Mutations in an antibody Fv against an ArsR family transcription regulator

The binder, an antibody Fv, lay across a helical face of the target where greasy side chains sit beside a pair of acidic ones. The target is an ArsR family transcription regulator from Bacillales, a family of DNA-binding repressors, and the chain used may be one domain of it. Structures and outcomes alike were computed, not measured: each effect came from comparing how a structure prediction model rated the interfaces. Numbering runs sequentially along each chain shown, and H: and L: mark the binder's heavy and light chains.

Target sequence: MQDIFKAMADPTRREIISILIQQDLTVKEINKRINIPDSTLSHHLEILYRSGLVSKRRSGTFILYSASLSVLEEFIAFISLKFTKT

Starting binder, heavy then light chain: VH: EVQLVESGGGLVQPGGSLRLSCVASGLDFKRYPMSWVRQAPGKGLEWVSAISAVGKLIYYSDSVKGRFTISRDSSMNTLYLQMDSLRVEDTAVYFCARGSPLQSLDILQNFVILGYWGQGTLVTVSS VL: QSVVTQPPSVSAAPGQKVTISCSGGSFNIRNNDVSWYQQLPGTAPKLLIYDNNKRPSGIPDRFSGSKSGTSATLDITGLQTGDEADYYCGTVDSRLSAVVFGGGTKLTVL

Here is the predicted structure of the unmutated complex.
């Protein structure tokens, strides 16, 4: 859980997650929307991958990134249990 | 071509049980939150329950809490509603409906955007 | 009574405009987005408007939604006989942690 909180603390990483929730994308496609240096984007994606917030798979010669709905729902459920009343 | 087909409705006595099913096709079922919405004869819509895409977030209306259980099986593309301790006021057409994909911490808002609906299954609770 | 309220009926002639209101409070309409549904006789509901004012693909622009304060409205212009239906607003109520619908508005086209 701590790695998830650290990964979610950065606004660029939150934007990447928001994009990937809607569609699986290659690094090139992500950067068309975010528009940051390639090394910076690779760093963000590594942090997200290590936290479990994104997964990746090979599609031909490209790597496709996906948001992990399971990890996101666990994170939301944890926040709801610890910090909110319903 | 998204299709949602409910089944399992019927006539049951008060205190009885039924299990509703909703089979989804034409979509990636596991990406979508799902809801049950009911409509008593001649009455308006009443939201009953919702379940998140993975199933870790579950919500019930106060009218059914403790009596109804929502679940899903992504391998079968099926949403379920187990209805126990049924009452006459549970008599309604029960619709399953598909919400929008998870977009943020506004989880309940994704259950109010119901873009696809089944045709419903009738549950009658009567002596 | 419904947590959010709608007039029970409205009517107008073909070609005219109607406005259907959905009134609530701070725990629902003020702070949460509103959806609108059309239910033609004998059919399942259909989404007309989401996120207060957005139309799904296939919904003509003569249907429009808006929200101000604790009230939302659905406007239907160029009324057609095929618009005769029940209309429901839906939103989140944060206090109830639930989706809530208005009681519905029957539109009659005369």

At the outset, the heavy chain's second loop, CDR-H2, did most of the work. H:S52 hydrogen-bonded to target E73, the backbones of H:A53 through H:K56 did the same, and the side chain of H:K56 formed a salt bridge with target E74. H:V54 packed against target L69, S70 and E73, and H:L57 against E73, I76 and A77. From CDR-H3, H:L102 met target L69, L72 and I76, while H:L105 met I76. The light chain had no listed contact.

1. The first variant combined S to N at position H:104, L to K at position H:105 and S to Q at position L:97. Of the three original residues, only H:L105 had a steady contact, against target I76. The variant was predicted to weaken binding, so the starting design remained the running best. None of the new side chains was placed reliably. A likely reason is that lysine brought a charge to a spot where leucine had met a greasy isoleucine.

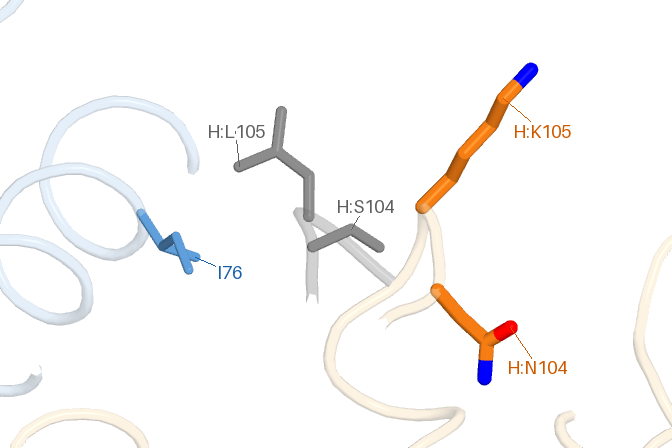
The mutations L to K at H:105 and S to N at H:104, laid onto the earlier design's pose, with the old side chains gray, the new ones orange and target I76 blue. The close-ups each come from a single predicted structure, whose polar contacts are dashed; the text goes by what most predictions agree on, which may be fewer bonds.

2. This variant carried Y to F at position H:32 in CDR-H1, K to R at position H:56 and I to F at position H:107 in CDR-H3. H:Y32 and H:I107 had no steady contact with the target; H:K56 held E73 and E74. The set was predicted to strengthen binding, and all three mutations were carried forward. H:R56 kept the salt bridge to target E74 and the backbone hydrogen bond to E73, and also reached A77, while H:P101 now packed on target Q22. Arginine's longer side chain may explain the added reach, but the gain cannot be pinned on any one mutation.

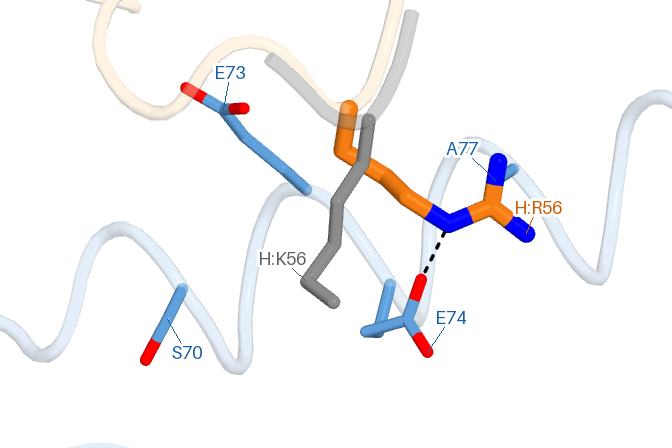
The mutation K to R at H:56, with target S70, E73, E74 and A77.

3. Next came R to K at position H:56, restoring the original lysine, with Q to L at position H:103 in CDR-H3 and R to G at position L:30. H:R56 had the contacts just described, H:Q103 only grazed target Q22, and L:R30 touched nothing steadily. The combination was predicted to stabilize the complex by a large margin, and all three mutations were kept. H:L103 now packed against target M8, R14 and I17, and H:K56 retained its salt bridge. H:R31 gained a side-chain hydrogen bond to the backbone of target L20 and packing on Q22, and the backbone of H:P101 bonded to Q22. H:L102, however, lost its packing on I21 and L72. Leucine probably suited the greasy M8 and I17 better than polar glutamine, though the mutations were not separated.

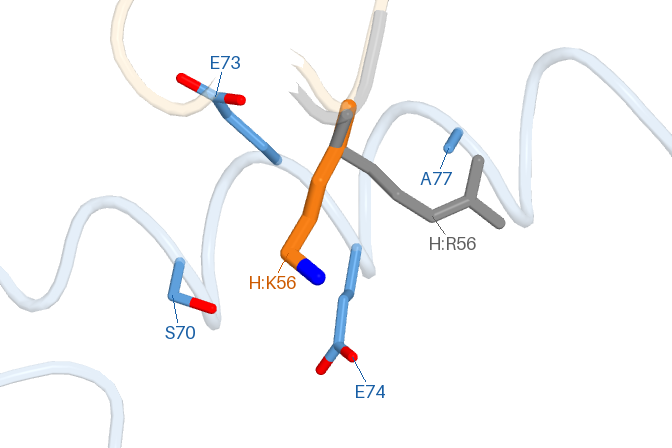
The mutation R to K at H:56, with target S70, E73, E74 and A77.

4. The mutations here were R to Y at position H:31, L to V at position H:102 and L to G at position H:105. In the running best, H:R31 hydrogen-bonded to the backbone of target L20 and I21, packed on Q22 and Q23, and formed a salt bridge with D24. H:L102 brushed I21, and H:L105 packed on I79. Binding was predicted to weaken greatly, and the running best stood. The model gave no dependable placement for the new residues. Tyrosine has no positive charge with which to pair with target D24, a plausible part of the loss.

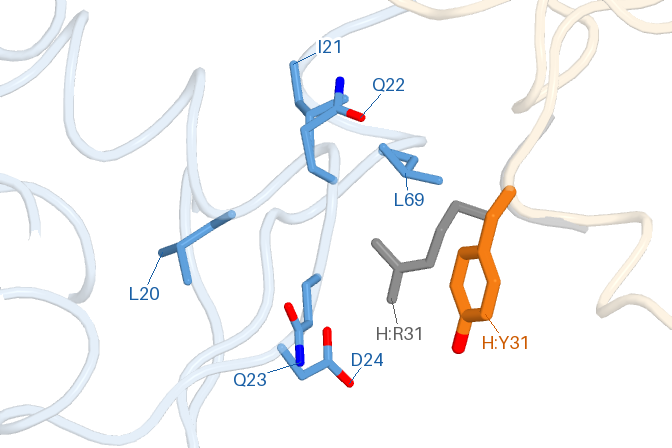
The mutation R to Y at H:31, laid onto the earlier design's pose, with target L20, I21, Q22, Q23, D24 and L69.

5. This variant brought K to Q at position H:56, L to M at position H:57 and L to V at position H:102. H:K56 packed on target S70, E73 and E74 and paired with E74; H:L57 packed on E73, I76 and A77; H:L102 lightly touched I21. The complex was predicted to be strongly destabilized, and nothing was carried forward. H:Q56 kept its backbone bond to target E73 but lost the salt bridge, as expected of a neutral side chain. H:M57 no longer packed on E73, H:V102 still grazed I21, and H:R31 lost Q22. A new contact between H:F107 and target I76 did not make up for this.

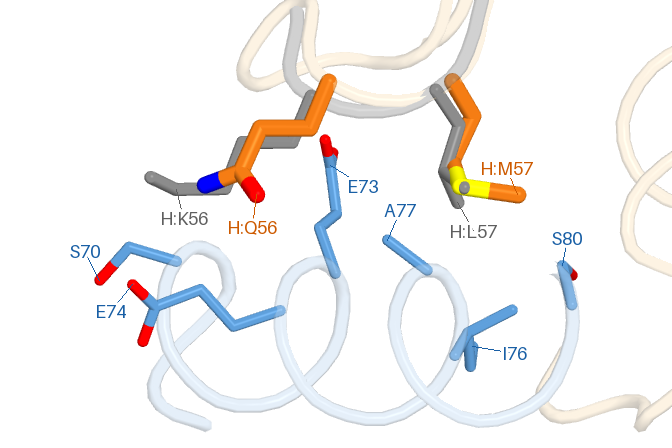
The mutations K to Q at H:56 and L to M at H:57, with target S70, E73, E74, I76, A77 and S80.

6. Here K to G at position H:30 and R to N at position H:31 altered CDR-H1, alongside L to M at position H:105. H:K30 made slight contact with target L69, H:R31 held the stretch from L20 to D24, and H:L105 packed on I79. The prediction was a severe loss of binding, so the running best was unchanged. The mutated residues had no trustworthy position. Asparagine is shorter than arginine and uncharged, so it probably could not replace the salt bridge to target D24.

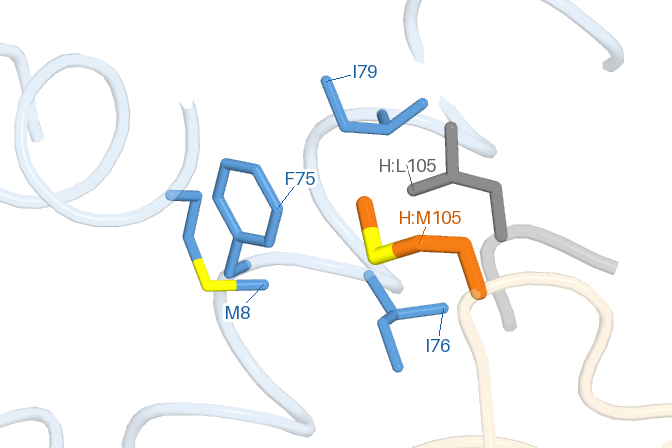
The mutation L to M at H:105, laid onto the earlier design's pose, with target M8, F75, I76 and I79.

7. Three CDR-H2 mutations came together: S to R at position H:52, V to L at position H:54 and L to Y at position H:57. H:S52 hydrogen-bonded to and packed on target E73, H:V54 packed on L69, S70 and E73, and H:L57 lay on E73, I76 and A77. This variant was predicted to bind far more weakly and was set aside. With no reliable new contacts to read, the best inference is that three larger side chains were too much for a closely packed loop.

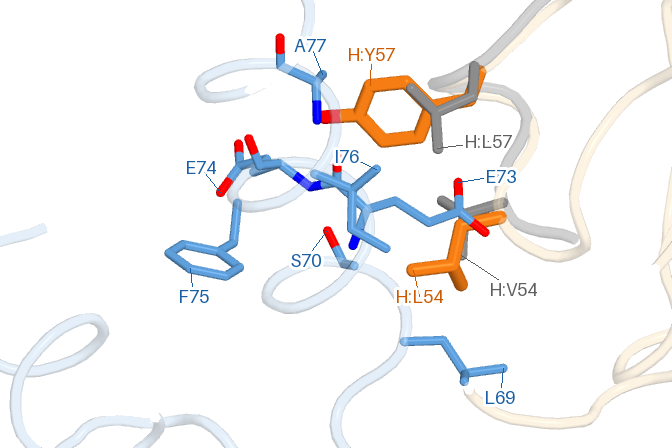
The mutations V to L at H:54 and L to Y at H:57, laid onto the earlier design's pose, with target L69, S70, E73, E74, F75, I76 and A77.

8. S to T at position H:52 and V to T at position H:54 were joined by S to D at position H:104. The first two positions had the E73-centered contacts already described, and H:S104 made a faint contact with target I76. A large destabilization was predicted, and the running best carried on unaltered. Again the model could not settle the new side chains. Threonine is close to valine in size but more polar, which may have suited target L69 less well.

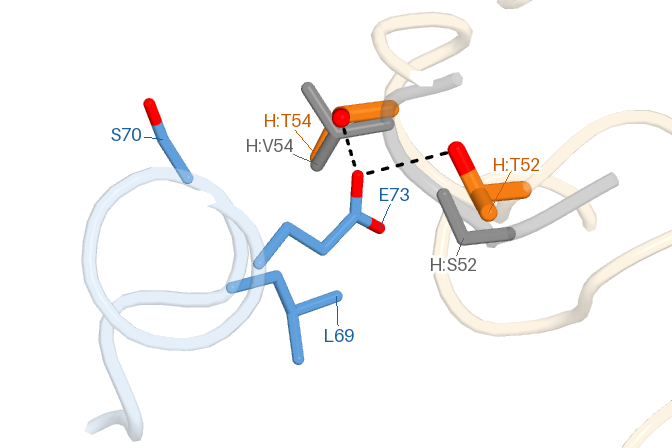
The mutations V to T at H:54 and S to T at H:52, with target L69, S70 and E73.

9. The next set was G to A at position H:55, L to W at position H:57 and L to F at position H:105. H:G55 offered a backbone hydrogen bond to target E73, H:L57 packed on E73, I76 and A77, and H:L105 on I79. The variant was predicted to be much the weaker binder, and none of its mutations was kept. No new contact could be assigned with confidence. All three residues grew, so crowding is a reasonable suspicion, without showing which mutation mattered.

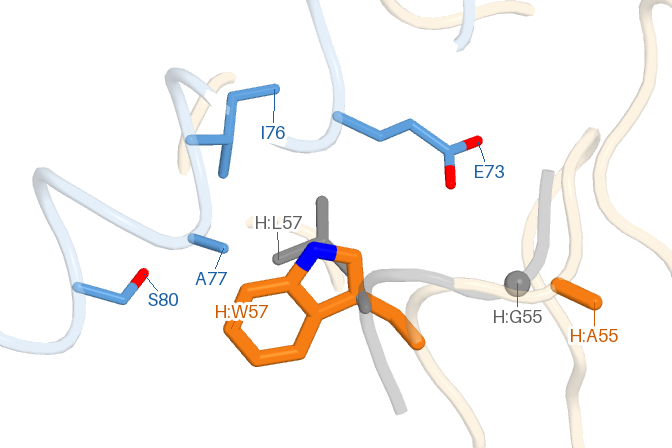
The mutations L to W at H:57 and G to A at H:55, with target E73, I76, A77 and S80.

10. V to R at position H:54, L to M at position H:57 and Y to G at position H:59 made up this variant. H:V54 and H:L57 had their usual packing across target L69 to A77, while H:Y59 just reached S80. The complex was predicted to lose a great deal of stability, leaving the running best in place. The altered loop was not confidently positioned. Arginine's charge probably sat poorly beside target L69, even with the acidic E73 nearby.

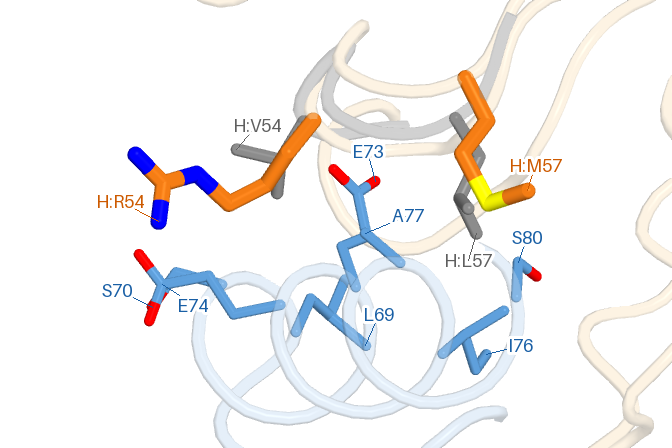
The mutations V to R at H:54 and L to M at H:57, with target L69, S70, E73, E74, I76, A77 and S80.

11. Tyrosine entered three times: S to Y at position H:52, V to Y at position H:54 and P to Y at position H:101. H:S52 bonded to target E73, H:V54 packed on L69, S70 and E73, and H:P101 packed on I21 with a backbone bond to Q22. Binding was predicted to fall steeply, and the mutations were dropped. Yet H:Y54 kept all its predecessor's contacts, and H:Y101 added target L69 and L72. Against that, H:Y52 lost the hydrogen bond to E73, H:R31 exchanged its L20 bond and Q22 packing for L69, and H:L105 left I79. Added bulk may have disturbed these neighbors, but the contacts only partly explain so large a drop.

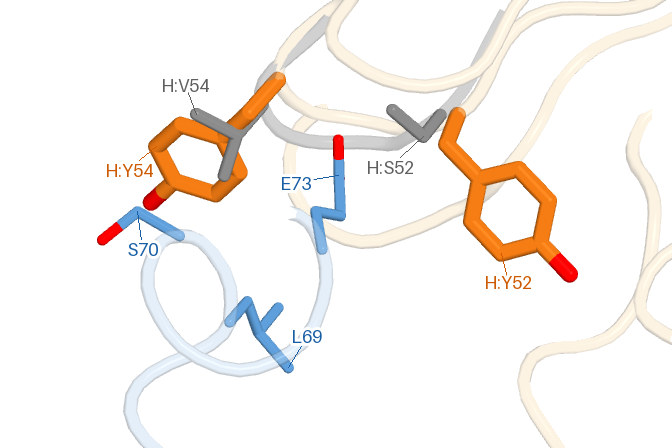
The mutations V to Y at H:54 and S to Y at H:52, with target L69, S70 and E73.

12. In CDR-H3, P to G at position H:101 and L to I at position H:105 were paired with G to Q at position H:115. H:P101 held target I21 and Q22, H:L105 packed on I79, and H:G115 had no steady contact. The variant was predicted to destabilize the complex markedly, so the running best remained. H:G101 only skimmed I21 and lost the backbone bond to Q22; H:I105 made weak contact with I76, I79 and S80. Contacts also disappeared between H:R31 and Q22, H:L57 and E73, and H:L103 and R14. Glycine's lack of a side chain fits the thinner contact at I21.

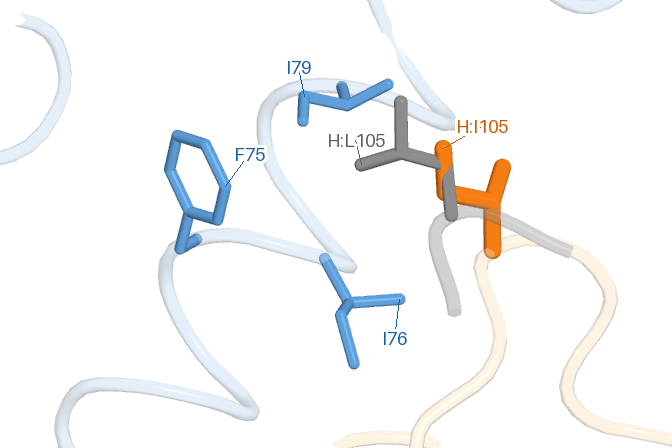
The mutation L to I at H:105, with target F75, I76 and I79.

13. This variant held K to R at position H:30, L to P at position H:102 and L to G at position H:103. H:K30 and H:L102 made only minor contact, with target L69 and I21 respectively, whereas H:L103 packed on M8, R14 and I17. Its binding was predicted to be much poorer, and it was not adopted. The new residues lacked a dependable pose. Glycine has no side chain to fill the place of H:L103, a likely contributor.

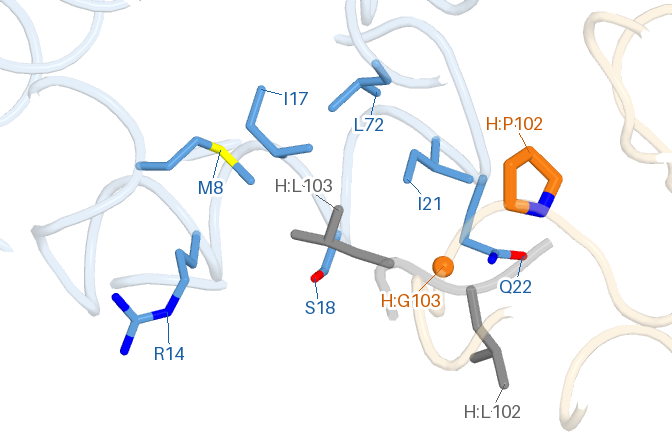
The mutations L to G at H:103 and L to P at H:102, laid onto the earlier design's pose, with target M8, R14, I17, S18, I21, Q22 and L72.

14. S to G at position H:52, K to Y at position H:56 and S to M at position H:104 were tried together. H:S52 bonded to target E73, H:K56 paired with E74, and H:S104 barely met I76. A substantial weakening was predicted, and the running best was retained. No steady replacement contacts could be read from the model. Tyrosine at H:56 could not supply the positive charge that had paired with target E74.

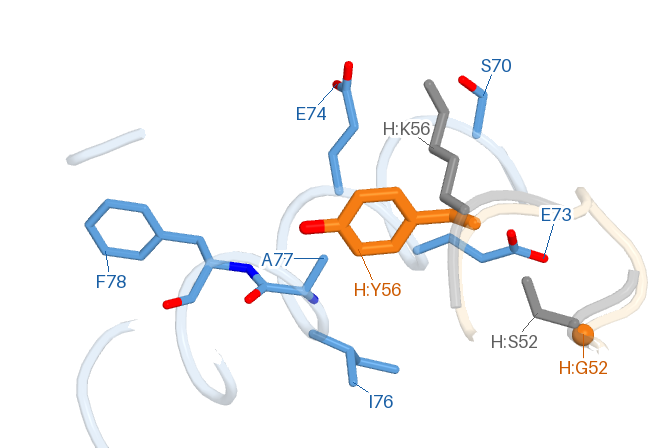
The mutations K to Y at H:56 and S to G at H:52, laid onto the earlier design's pose, with target S70, E73, E74, I76, A77 and F78.

15. The mutations were L to F at position H:102, L to D at position H:103 and R to S at position L:95. H:L102 touched target I21 lightly, H:L103 packed on M8, R14 and I17, and L:R95 had no steady contact. The predicted outcome was a major loss of stability, with no mutation carried forward. The new side chains were not convincingly placed. Aspartate's charge was probably a poor match for target M8 and I17, despite R14 close by.

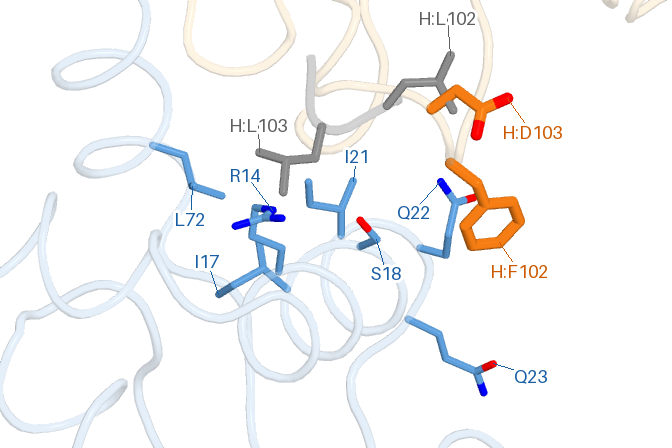
The mutations L to D at H:103 and L to F at H:102, laid onto the earlier design's pose, with target R14, I17, S18, I21, Q22, Q23 and L72.

16. R to K at position H:31 came with L to M at position H:102 and S to F at position H:104. H:R31 had its bonds to the backbone of target L20 and I21, its packing on Q22 and Q23, and its salt bridge with D24; the other two residues made marginal contacts. Binding was predicted to be far weaker, and the running best held. H:K31 preserved only the salt bridge, suggesting that positive charge alone did not replace arginine's larger set of contacts. H:P101 lost its backbone bond to Q22, H:L57 lost E73, and H:L103 traded M8 for L72 and I76.

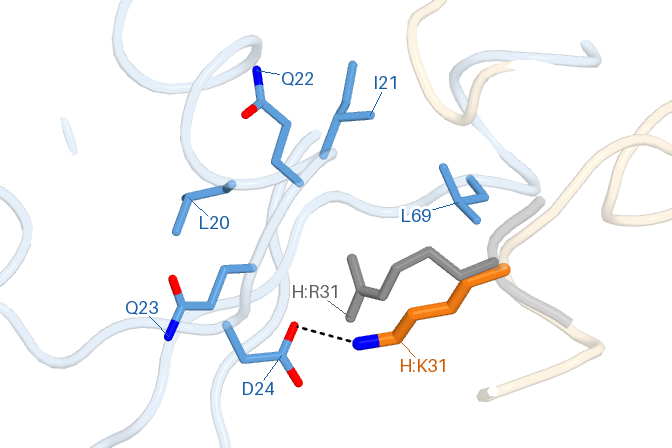
The mutation R to K at H:31, with target L20, I21, Q22, Q23, D24 and L69.

17. L to G at position H:103, L to I at position H:105 and N to T at position H:110 formed this variant. H:L103 packed on target M8, R14 and I17, H:L105 on I79, and H:N110 on nothing steady. The complex was predicted to be far less stable, and the mutations were discarded. H:G103 merely grazed I21 and H:I105 had no steady contact. H:L102 picked up L72 and I76, but H:R31 lost Q22 and H:P101 its backbone bond there. The missing leucine side chain at H:103 plausibly left target M8 and I17 uncovered.

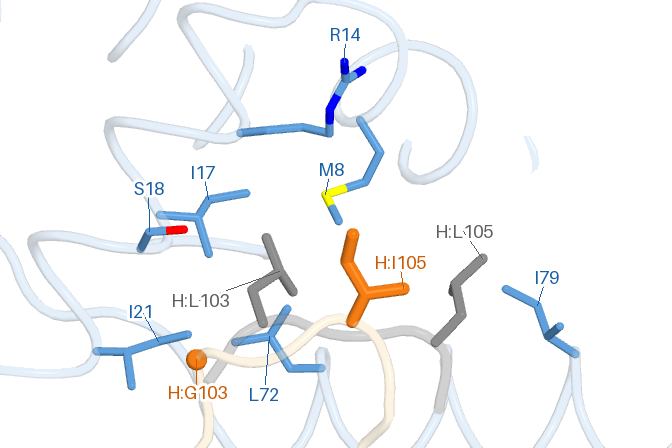
The mutations L to G at H:103 and L to I at H:105, with target M8, R14, I17, S18, I21, L72 and I79.

The overall best was therefore the design reached in variant 3, predicted to bind far more strongly than the start, with moderate confidence in its interface. It differs from the start by H:F32, H:L103, H:F107 and L:G30; H:56 is lysine again.

Final binder, heavy then light chain: VH: EVQLVESGGGLVQPGGSLRLSCVASGLDFKRFPMSWVRQAPGKGLEWVSAISAVGKLIYYSDSVKGRFTISRDSSMNTLYLQMDSLRVEDTAVYFCARGSPLLSLDFLQNFVILGYWGQGTLVTVSS VL: QSVVTQPPSVSAAPGQKVTISCSGGSFNIGNNDVSWYQQLPGTAPKLLIYDNNKRPSGIPDRFSGSKSGTSATLDITGLQTGDEADYYCGTVDSRLSAVVFGGGTKLTVL

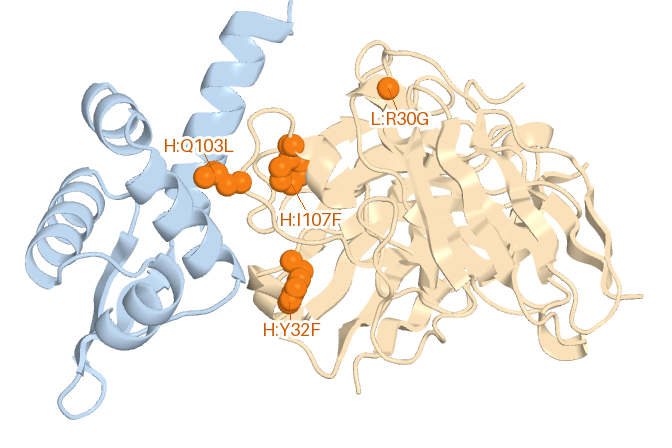
The whole final complex, with the target pale blue, the binder pale orange and the side chains that differ from the start shown as orange spheres.

What this target wants, as far as the predictions show, is a heavy chain that matches two kinds of surface. Around target E73 and E74, they favor a compact CDR-H2: small serine at H:52, valine at H:54, glycine at H:55 and leucine at H:57, with a positive side chain at H:56. Lysine and arginine both kept the salt bridge to E74 there, while the variants with glutamine or tyrosine fared badly. Along target L20 to D24, they favor arginine at H:31, since lysine kept the charge pairing but not the other contacts. In CDR-H3, they favor leucine at H:103 against M8, R14 and I17, leucine at H:105 near I79, and proline at H:101 beside I21 and Q22.

The things to avoid are glycine or aspartate at H:103, loss of positive charge at H:31 or H:56, and extra bulk in CDR-H2. Since mutations always came in threes, each of these lessons is a leaning rather than a proven single effect. That doubt is greatest at H:102 and H:104, where contacts were slight, and in the light chain, which had no listed contact with the target.